Editing a minibinder against a PadR family protein

The target is the transcription regulator PadR N-terminal domain-containing protein from Myxococcia.

Target sequence: MSQKALKELMVLSTIRAHPAHGYALTAMLTHGVGWTLGLTKPTIYAILKRFEKHAWVQFETAKDSNFPERQIYHLTEQGEQAYFDLLRSCAKDKQLPVLPLVGLLAHLDDLPQTEQTDTLQHLLSIRQTQLEQLQEFPAHEGNAGAAITLTLEQLALEIKTLRQLLGDEVTDAPSTSKHQ

Starting binder sequence: SSIERDLEYAFYFLRQAGKLGLSDRVAEDLYDHALRIAERAKSPEERERLKREAERRYEAAKRLKRRVRAARRRRR

Predicted starting complex, target first:
Amino acid sequence: MSQKALKELMVLSTIRAHPAHGYALTAMLTHGVGWTLGLTKPTIYAILKRFEKHAWVQFETAKDSNFPERQIYHLTEQGEQAYFDLLRSCAKDKQLPVLPLVGLLAHLDDLPQTEQTDTLQHLLSIRQTQLEQLQEFPAHEGNAGAAITLTLEQLALEIKTLRQLLGDEVTDAPSTSKHQ
Amino acid sequence: SSIERDLEYAFYFLRQAGKLGLSDRVAEDLYDHALRIAERAKSPEERERLKREAERRYEAAKRLKRRVRAARRRRR
């Protein structure tokens, strides 16, 4: 399952559930559950432009909008079909997803110790901030609720791991000498 | 999703826009989104009630953003 496919699925699903102006959509995608996928504003706009090129989205002027000059993204019939095609394709992916943190941690020992500590502290700070922001996310039921819970539990697990590594660095400093 | 659930979703992001000091355009778009969700209610009375709630949430987000900006200036 590719990160690109998951990012596209998230954008399609957000438009499908919440047809809205572009700035609202980017806020929903960058500050919601999709934040853990690394969605950034440039990536979101590139995805939206590709969806426009494929005729998966269309714009409308809302009659009841305070800002009628700003267009609202909607899925087309082709976009609705693309959403389900992508959902099914992602569900059949045989590759195991890899947590991004695992890739970095696997190689962190190659850095000097002070850089290792600084990196771990930085990674911890980012995750603590995201967890604080997402704890207020609205409750959902069913599989959507499970996805929110899983996101929060993944952040908590990464925080726990980073704290343990920082604690092990302090408590695991060897006092051994080479005279043995 | 239900109208109530969709509004809770929109209100969450309105509050985040205030807390994080996001642009006025983000808050405006989210407010408009909330108004459009409220318009889906079947009765005119419910539509007006929900629109007033959305306006309250939008004004609260603007106040929160002003507080955040004032705090940032004092720390400079």

Every structure and effect on binding here is a computed prediction, presumably a reasonable guess, and none has been measured.

Step 1. The binder's Tyr12 hydrogen-bonds to the backbone of target Gln133 and lies against Glu136, Phe137 and Pro138. Binder Lys19 forms a salt bridge with target Glu136, and binder Arg25 rests on target Tyr23 and Arg70. How is binding affected by Y12D/K19Q/R25V?

Prediction: Very negatively. The variant cannot be placed reliably on the target. Losing both a ring and a salt bridge may be responsible, but the edits cannot be judged separately.

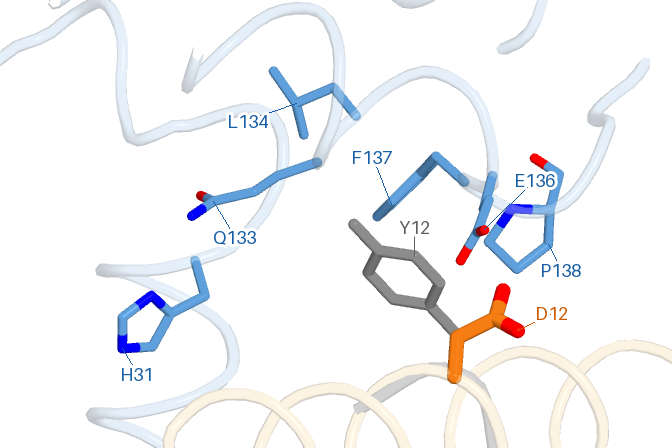
Y12D laid onto the earlier pose, with the old side chain gray, the new one orange, and target residues including Gln133, Glu136 and Phe137 blue. In every panel, a dashed line is a polar contact in that particular model; the text counts only contacts that most of the models share.

Step 2. Binder Phe13 touches target Ala27, Met28, His31, Gly32 and Phe137, while binder Lys19 pairs with target Glu136. Would F13L/K19M likely compromise the binder's hold?

Prediction: Yes, it likely would. Leucine reaches only target Met28, methionine finds no lasting partner, and target His18 loses a hydrogen bond and some packing. The thinner interface probably explains the decline.

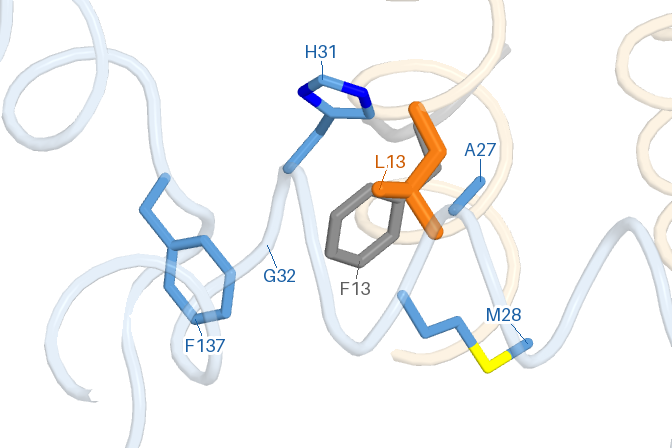
F13L beside target Ala27, Met28, His31 and Phe137.

Step 3. Binder Tyr12 covers the target patch around Phe137, and binder Arg25 and Val26 both lean on target Tyr23. Is Y12N/R25D/V26R an improvement over the incumbent, still the starting design?

Prediction: No, it is a long way backward. No dependable bound arrangement emerges. As in step 1, a small polar residue replaces the tyrosine, which suggests that the ring matters without proving it.

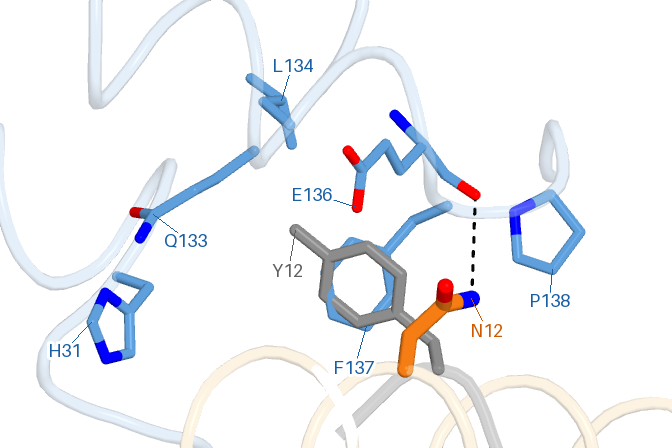
Y12N beside target Gln133, Glu136, Phe137 and Pro138.

Step 4. Two binder residues sit near like charges: Arg25 by target Arg70, and Glu39 by target Asp64. How is binding affected by R25E/E39D?

Prediction: It isn't, really, and the incumbent stays. Glutamate still lies against target Tyr23 and Arg70 but forms no salt bridge, and aspartate makes no consistent contact. Relieving the apparent repulsions seems to buy little.

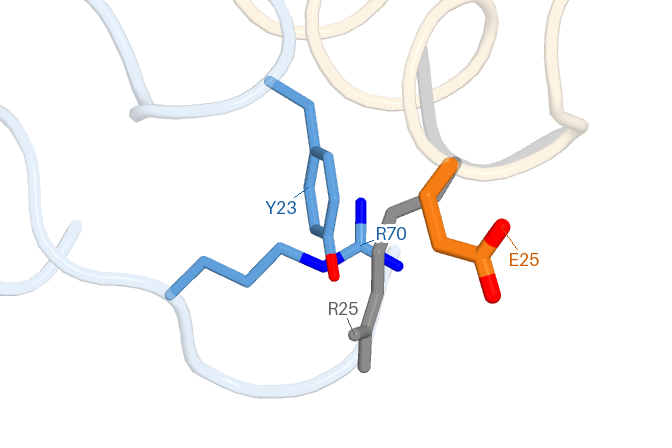
R25E beside target Tyr23 and Arg70.

Step 5. Leu22, in the binder's loop, touches target His31. On the binder's second helix, Val26 meets target Tyr23, and His33 hydrogen-bonds to target His18 and the Pro19 backbone while touching Ala20 and Met28. Would L22D/V26T/H33Y likely compromise the hold?

Prediction: Unlikely; the hold would probably tighten, and this becomes the incumbent. Aspartate hydrogen-bonds to target His31, threonine only grazes the target, and tyrosine keeps the bond to target His18 and the packing on Met28. Binder Tyr12 and Gln16 also gain contacts with target His31. Fuller engagement of that histidine may help, though no edit is isolated.

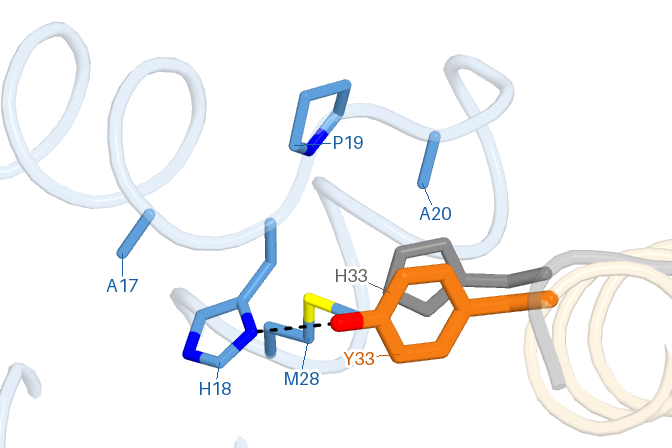
H33Y beside target His18, Pro19, Ala20 and Met28.

Step 6. Tyr12, on the binder's first helix, now hydrogen-bonds to the target backbone at His31 and Gln133 and still covers Glu136 through Pro138. Is Y12V an improvement over the incumbent?

Prediction: No, it is a step backward. Valine touches target Glu136 and Phe137 but makes neither bond, and binder Tyr9 trades target His18 and Met28 for Pro138 and His140. The site appears to need tyrosine's reach, its hydroxyl, or both.

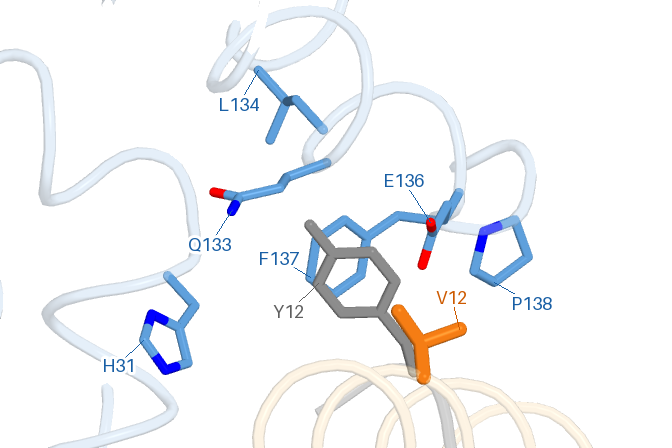
Y12V beside target His31, Gln133, Glu136 and Phe137.

Step 7. Binder Gln16 rests on target His31 and Gln133, and binder Arg25 on target Tyr23 and Arg70. How is binding affected by Q16T/R25W?

Prediction: Negatively, by a wide margin. Threonine keeps both partners, while tryptophan retains only target Tyr23. These modest contact changes do not explain so large a loss.

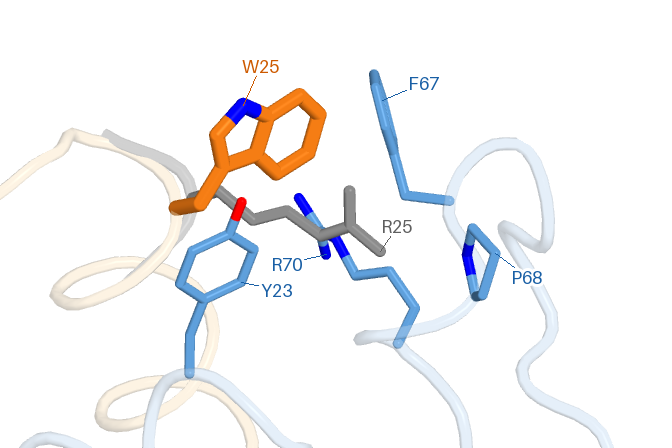
R25W beside target Tyr23, Phe67 and Arg70.

Step 8. Binder Arg25 lies along target Tyr23, close to the positive charge of target Arg70. Would R25Y alone likely weaken the hold?

Prediction: Yes, probably. Tyrosine touches both partners and removes the like-charge pairing, so the contacts offer no clear cause. Since glutamate is tolerated in step 4, a flexible, charged side chain may suit this spot better than a ring.

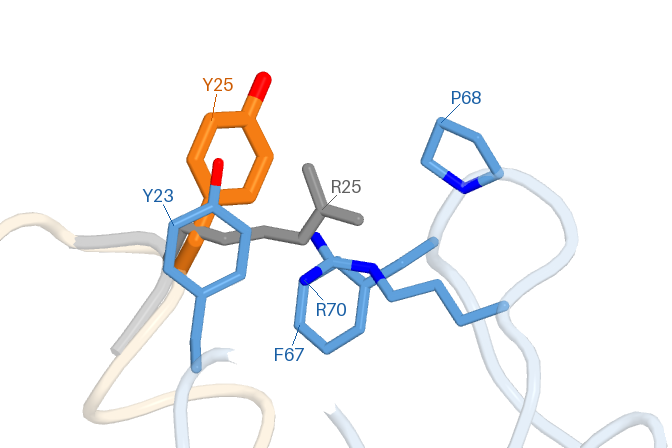
R25Y beside target Tyr23, Phe67 and Arg70.

Step 9. Binder Phe13 spans target Ala27, Met28, His31, Gly32 and Phe137. One helical turn away, binder Gln16 meets target His31 and Gln133. Is F13V/Q16M an improvement over the incumbent?

Prediction: Yes, and both edits carry forward. Valine touches just target Ala27 and Met28, methionine keeps glutamine's partners, and binder Tyr9 gains a hydrogen bond to the target's Met28 backbone. Valine may fit more comfortably, or methionine may offer better nonpolar packing.

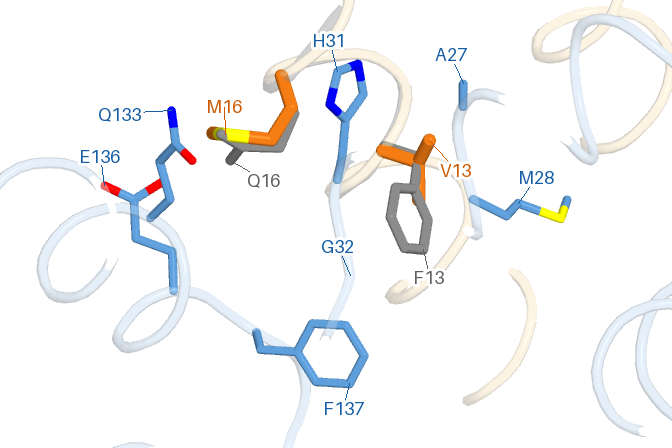
F13V/Q16M beside target Ala27, Met28, His31 and Gln133.

Step 10. Binder Asp22 hydrogen-bonds to target His31, while binder Tyr33 bonds to target His18 and touches Pro19, Ala20 and Met28. How is binding affected by D22K/Y33K?

Prediction: Very negatively. The binder's position on the target becomes uncertain. Both target histidines have their partners replaced at once, and lysine is plausibly a poor substitute for an acid or a ring.

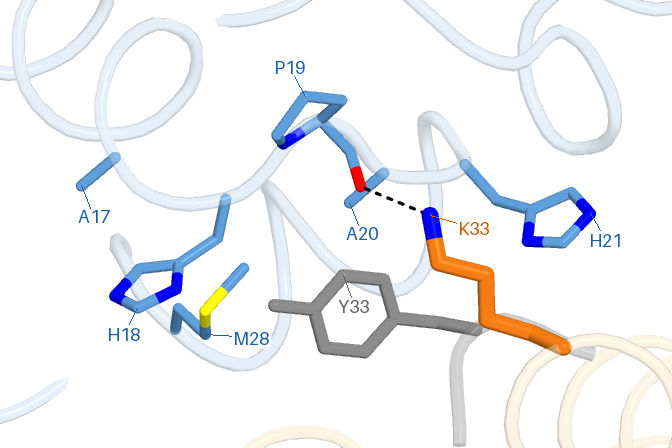
Y33K beside target His18, Pro19, Ala20 and Met28.

Step 11. Binder Ala17 only brushes target His31. Binder Asp29 nestles against target His21, Tyr23 and Ala24 and forms a salt bridge with Arg70. Would A17R/D29E likely compromise the hold?

Prediction: Yes, it would likely loosen. Arginine still hardly reaches the target, while glutamate keeps the bridge and adds hydrogen bonds to the target backbone at Tyr23 and Ala24. The contacts look richer and leave the decline unexplained.

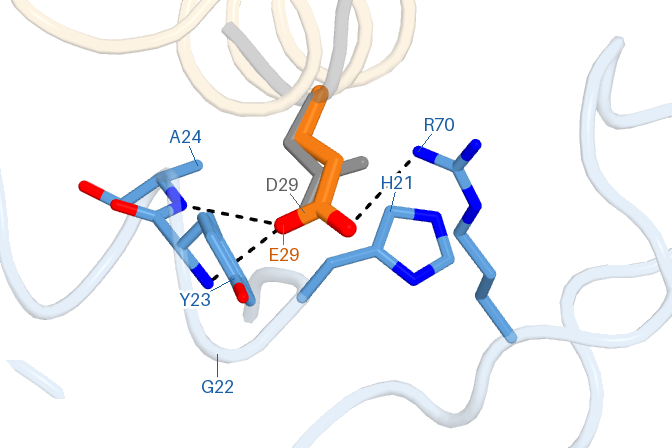
D29E beside target His21, Tyr23, Ala24 and Arg70.

Step 12. Binder Tyr9 sits among target His18, Met28 and Phe137, hydrogen-bonding to the Met28 backbone. Is Y9F an improvement over the incumbent?

Prediction: Yes, an improvement, and the edit is kept. Phenylalanine gives up the bond but touches the same residues. A hydroxyl must shed water to enter an interface, and here its bond may not repay that cost.

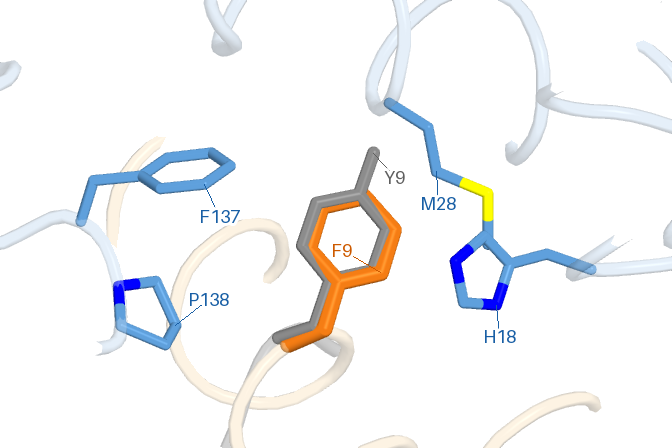
Y9F beside target His18, Met28 and Phe137.

Step 13. Binder Phe9 contacts target His18, Met28 and Phe137, and binder Arg25 remains against target Tyr23 and Arg70. How is binding affected by F9Y/R25E?

Prediction: Negatively. The bond to the target's Met28 backbone returns, and glutamate keeps arginine's neighbors. Given steps 4 and 12, the restored hydroxyl is the likelier cause.

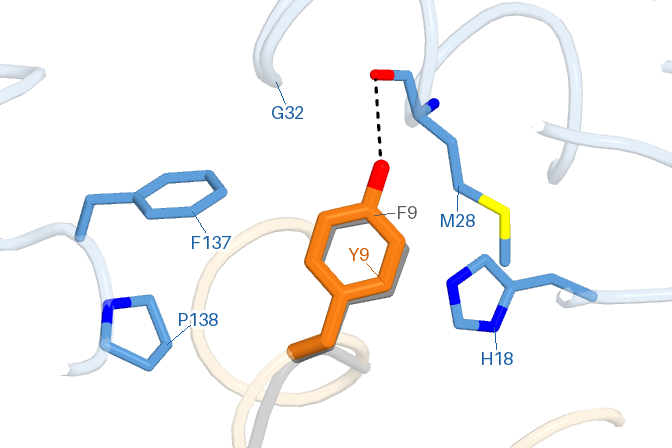
F9Y beside target His18, Met28 and Phe137.

Step 14. Glu8, on the binder's first helix, leans on target Pro138. Would E8F likely compromise the hold?

Prediction: Yes, it likely would. Phenylalanine touches the same proline and gains no other partner. Perhaps the position is too exposed to reward a hydrophobic ring.

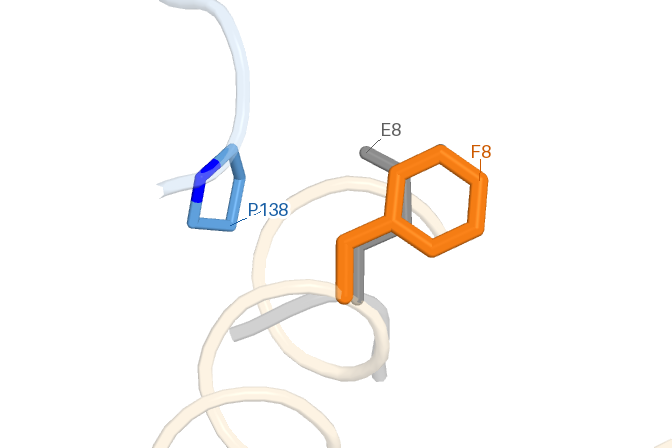
E8F beside target Pro138.

Step 15. Binder Leu30 touches target Ala24, while binder Arg36 hydrogen-bonds to the target's Pro19 backbone and rests on Ile72. Is L30I/R36L an improvement over the incumbent?

Prediction: No, it is a large setback. Isoleucine adds contact with target Ala27, but the new leucine loses the bond and only skims the surface. Packing on target Tyr23 and Phe67 also thins, suggesting that the binder's second helix seats less well.

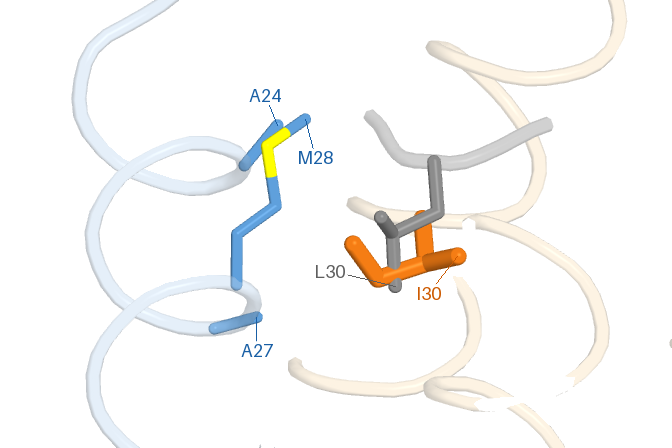
L30I beside target Ala24, Ala27 and Met28.

Step 16. Binder Tyr12 and Asp22 hydrogen-bond to target His31, at its backbone and side chain respectively, and binder Tyr33 bonds to target His18. How is binding affected by Y12W/D22F/Y33D?

Prediction: Very negatively. There is no trustworthy placement from which to read contacts. Changing the size and chemistry of all these hydrogen-bonding residues together is probably too disruptive.

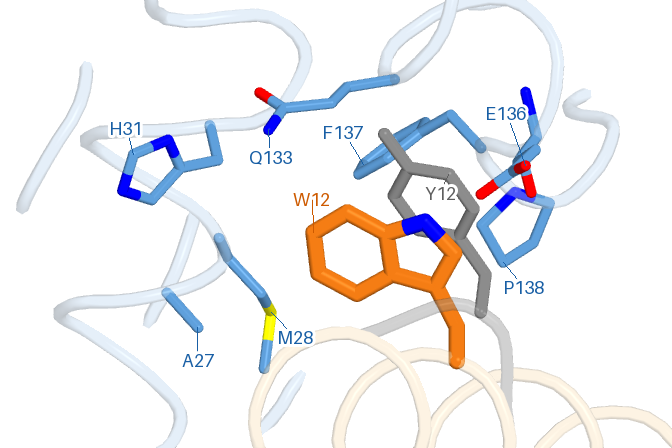
Y12W beside target His31, Glu136, Phe137 and Pro138.

Step 17. Binder Met16 lies on target His31 and Gln133, and binder Tyr33 on target His18 and Met28. Would M16N/Y33A likely compromise the hold?

Prediction: Yes, and severely. Asparagine keeps methionine's partners, but alanine loses target His18 and scarcely reaches Ala20 and Met28. The missing ring is a natural suspect, although the more polar residue at binder position 16 may contribute.

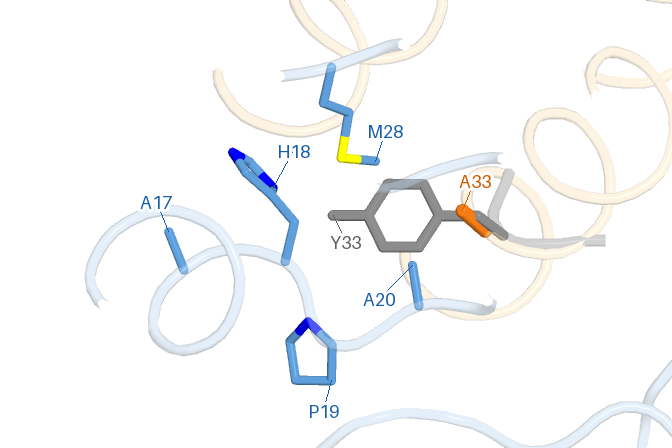
Y33A beside target His18, Ala20 and Met28.

Step 18. Binder Val13 sits against target Ala27 and Met28, and binder Thr26 against target Tyr23. Is V13F/T26A an improvement over the incumbent?

Prediction: No, it falls far behind. Phenylalanine regains target His31, Gly32 and Phe137, while alanine nearly loses target Tyr23. The ring may crowd this version of the interface, or threonine's packing may be missed.

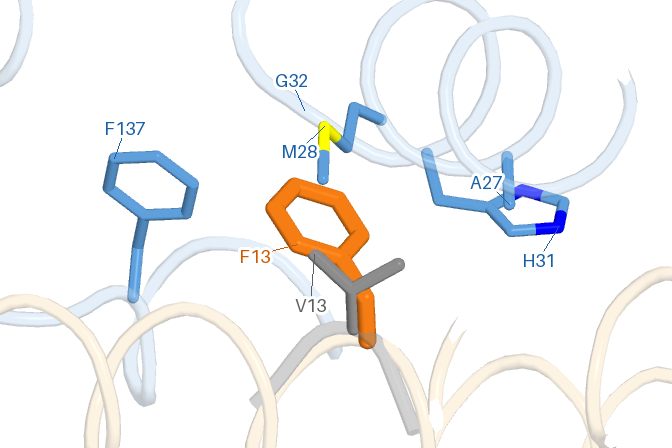
V13F beside target Ala27, Met28, His31 and Phe137.

The best design overall is the incumbent from step 12, carrying Y9F/F13V/Q16M/L22D/V26T/H33Y. It is predicted to bind far better than the starting design, with a confidently modelled interface.

Final binder sequence: SSIERDLEFAFYVLRMAGKLGDSDRTAEDLYDYALRIAERAKSPEERERLKREAERRYEAAKRLKRRVRAARRRRR

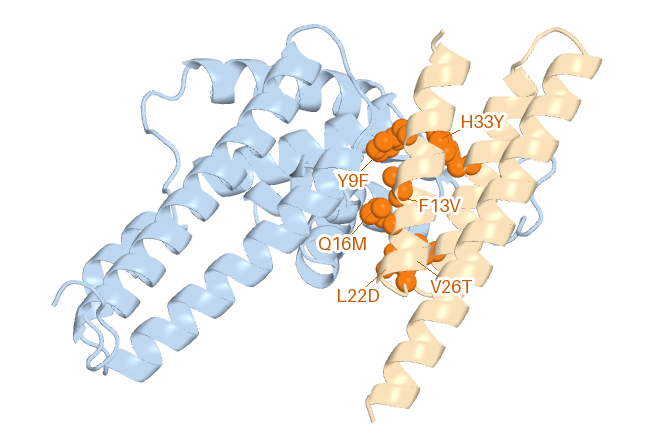
The whole final complex, with the target pale blue, the binder pale orange, and side chains that differ from the start as orange spheres.

On the binder's first helix, the predictions favor phenylalanine over tyrosine at position 9, facing target His18, Met28 and Phe137. They favor tyrosine at 12, where it can both pack and bond to the target backbone. A compact valine at 13 and a flexible, nonpolar methionine at 16 are supported as a pair. Binder Arg15 and Lys19 retain salt bridges to target Glu136, though neither is tested alone.

In the binder's loop and second helix, the predictions favor Asp22, Thr26 and Tyr33 as a set, offering hydrogen bonds to target His31 and His18 and packing against Tyr23 and Met28. The best design also keeps binder Glu28 and Asp29 paired with target Arg70, binder Asp32 bonded to target His21 and Ser65, and binder Arg36 reaching the target's Pro19 backbone.

The predictions discourage aromatic rings at binder positions 8 and 25, small residues at 12, and combinations that remove the ring at 33 or the arginine at 36. They also caution against chasing contacts for their own sake, since here a variant can gain hydrogen bonds and fare worse, or shed one and fare better.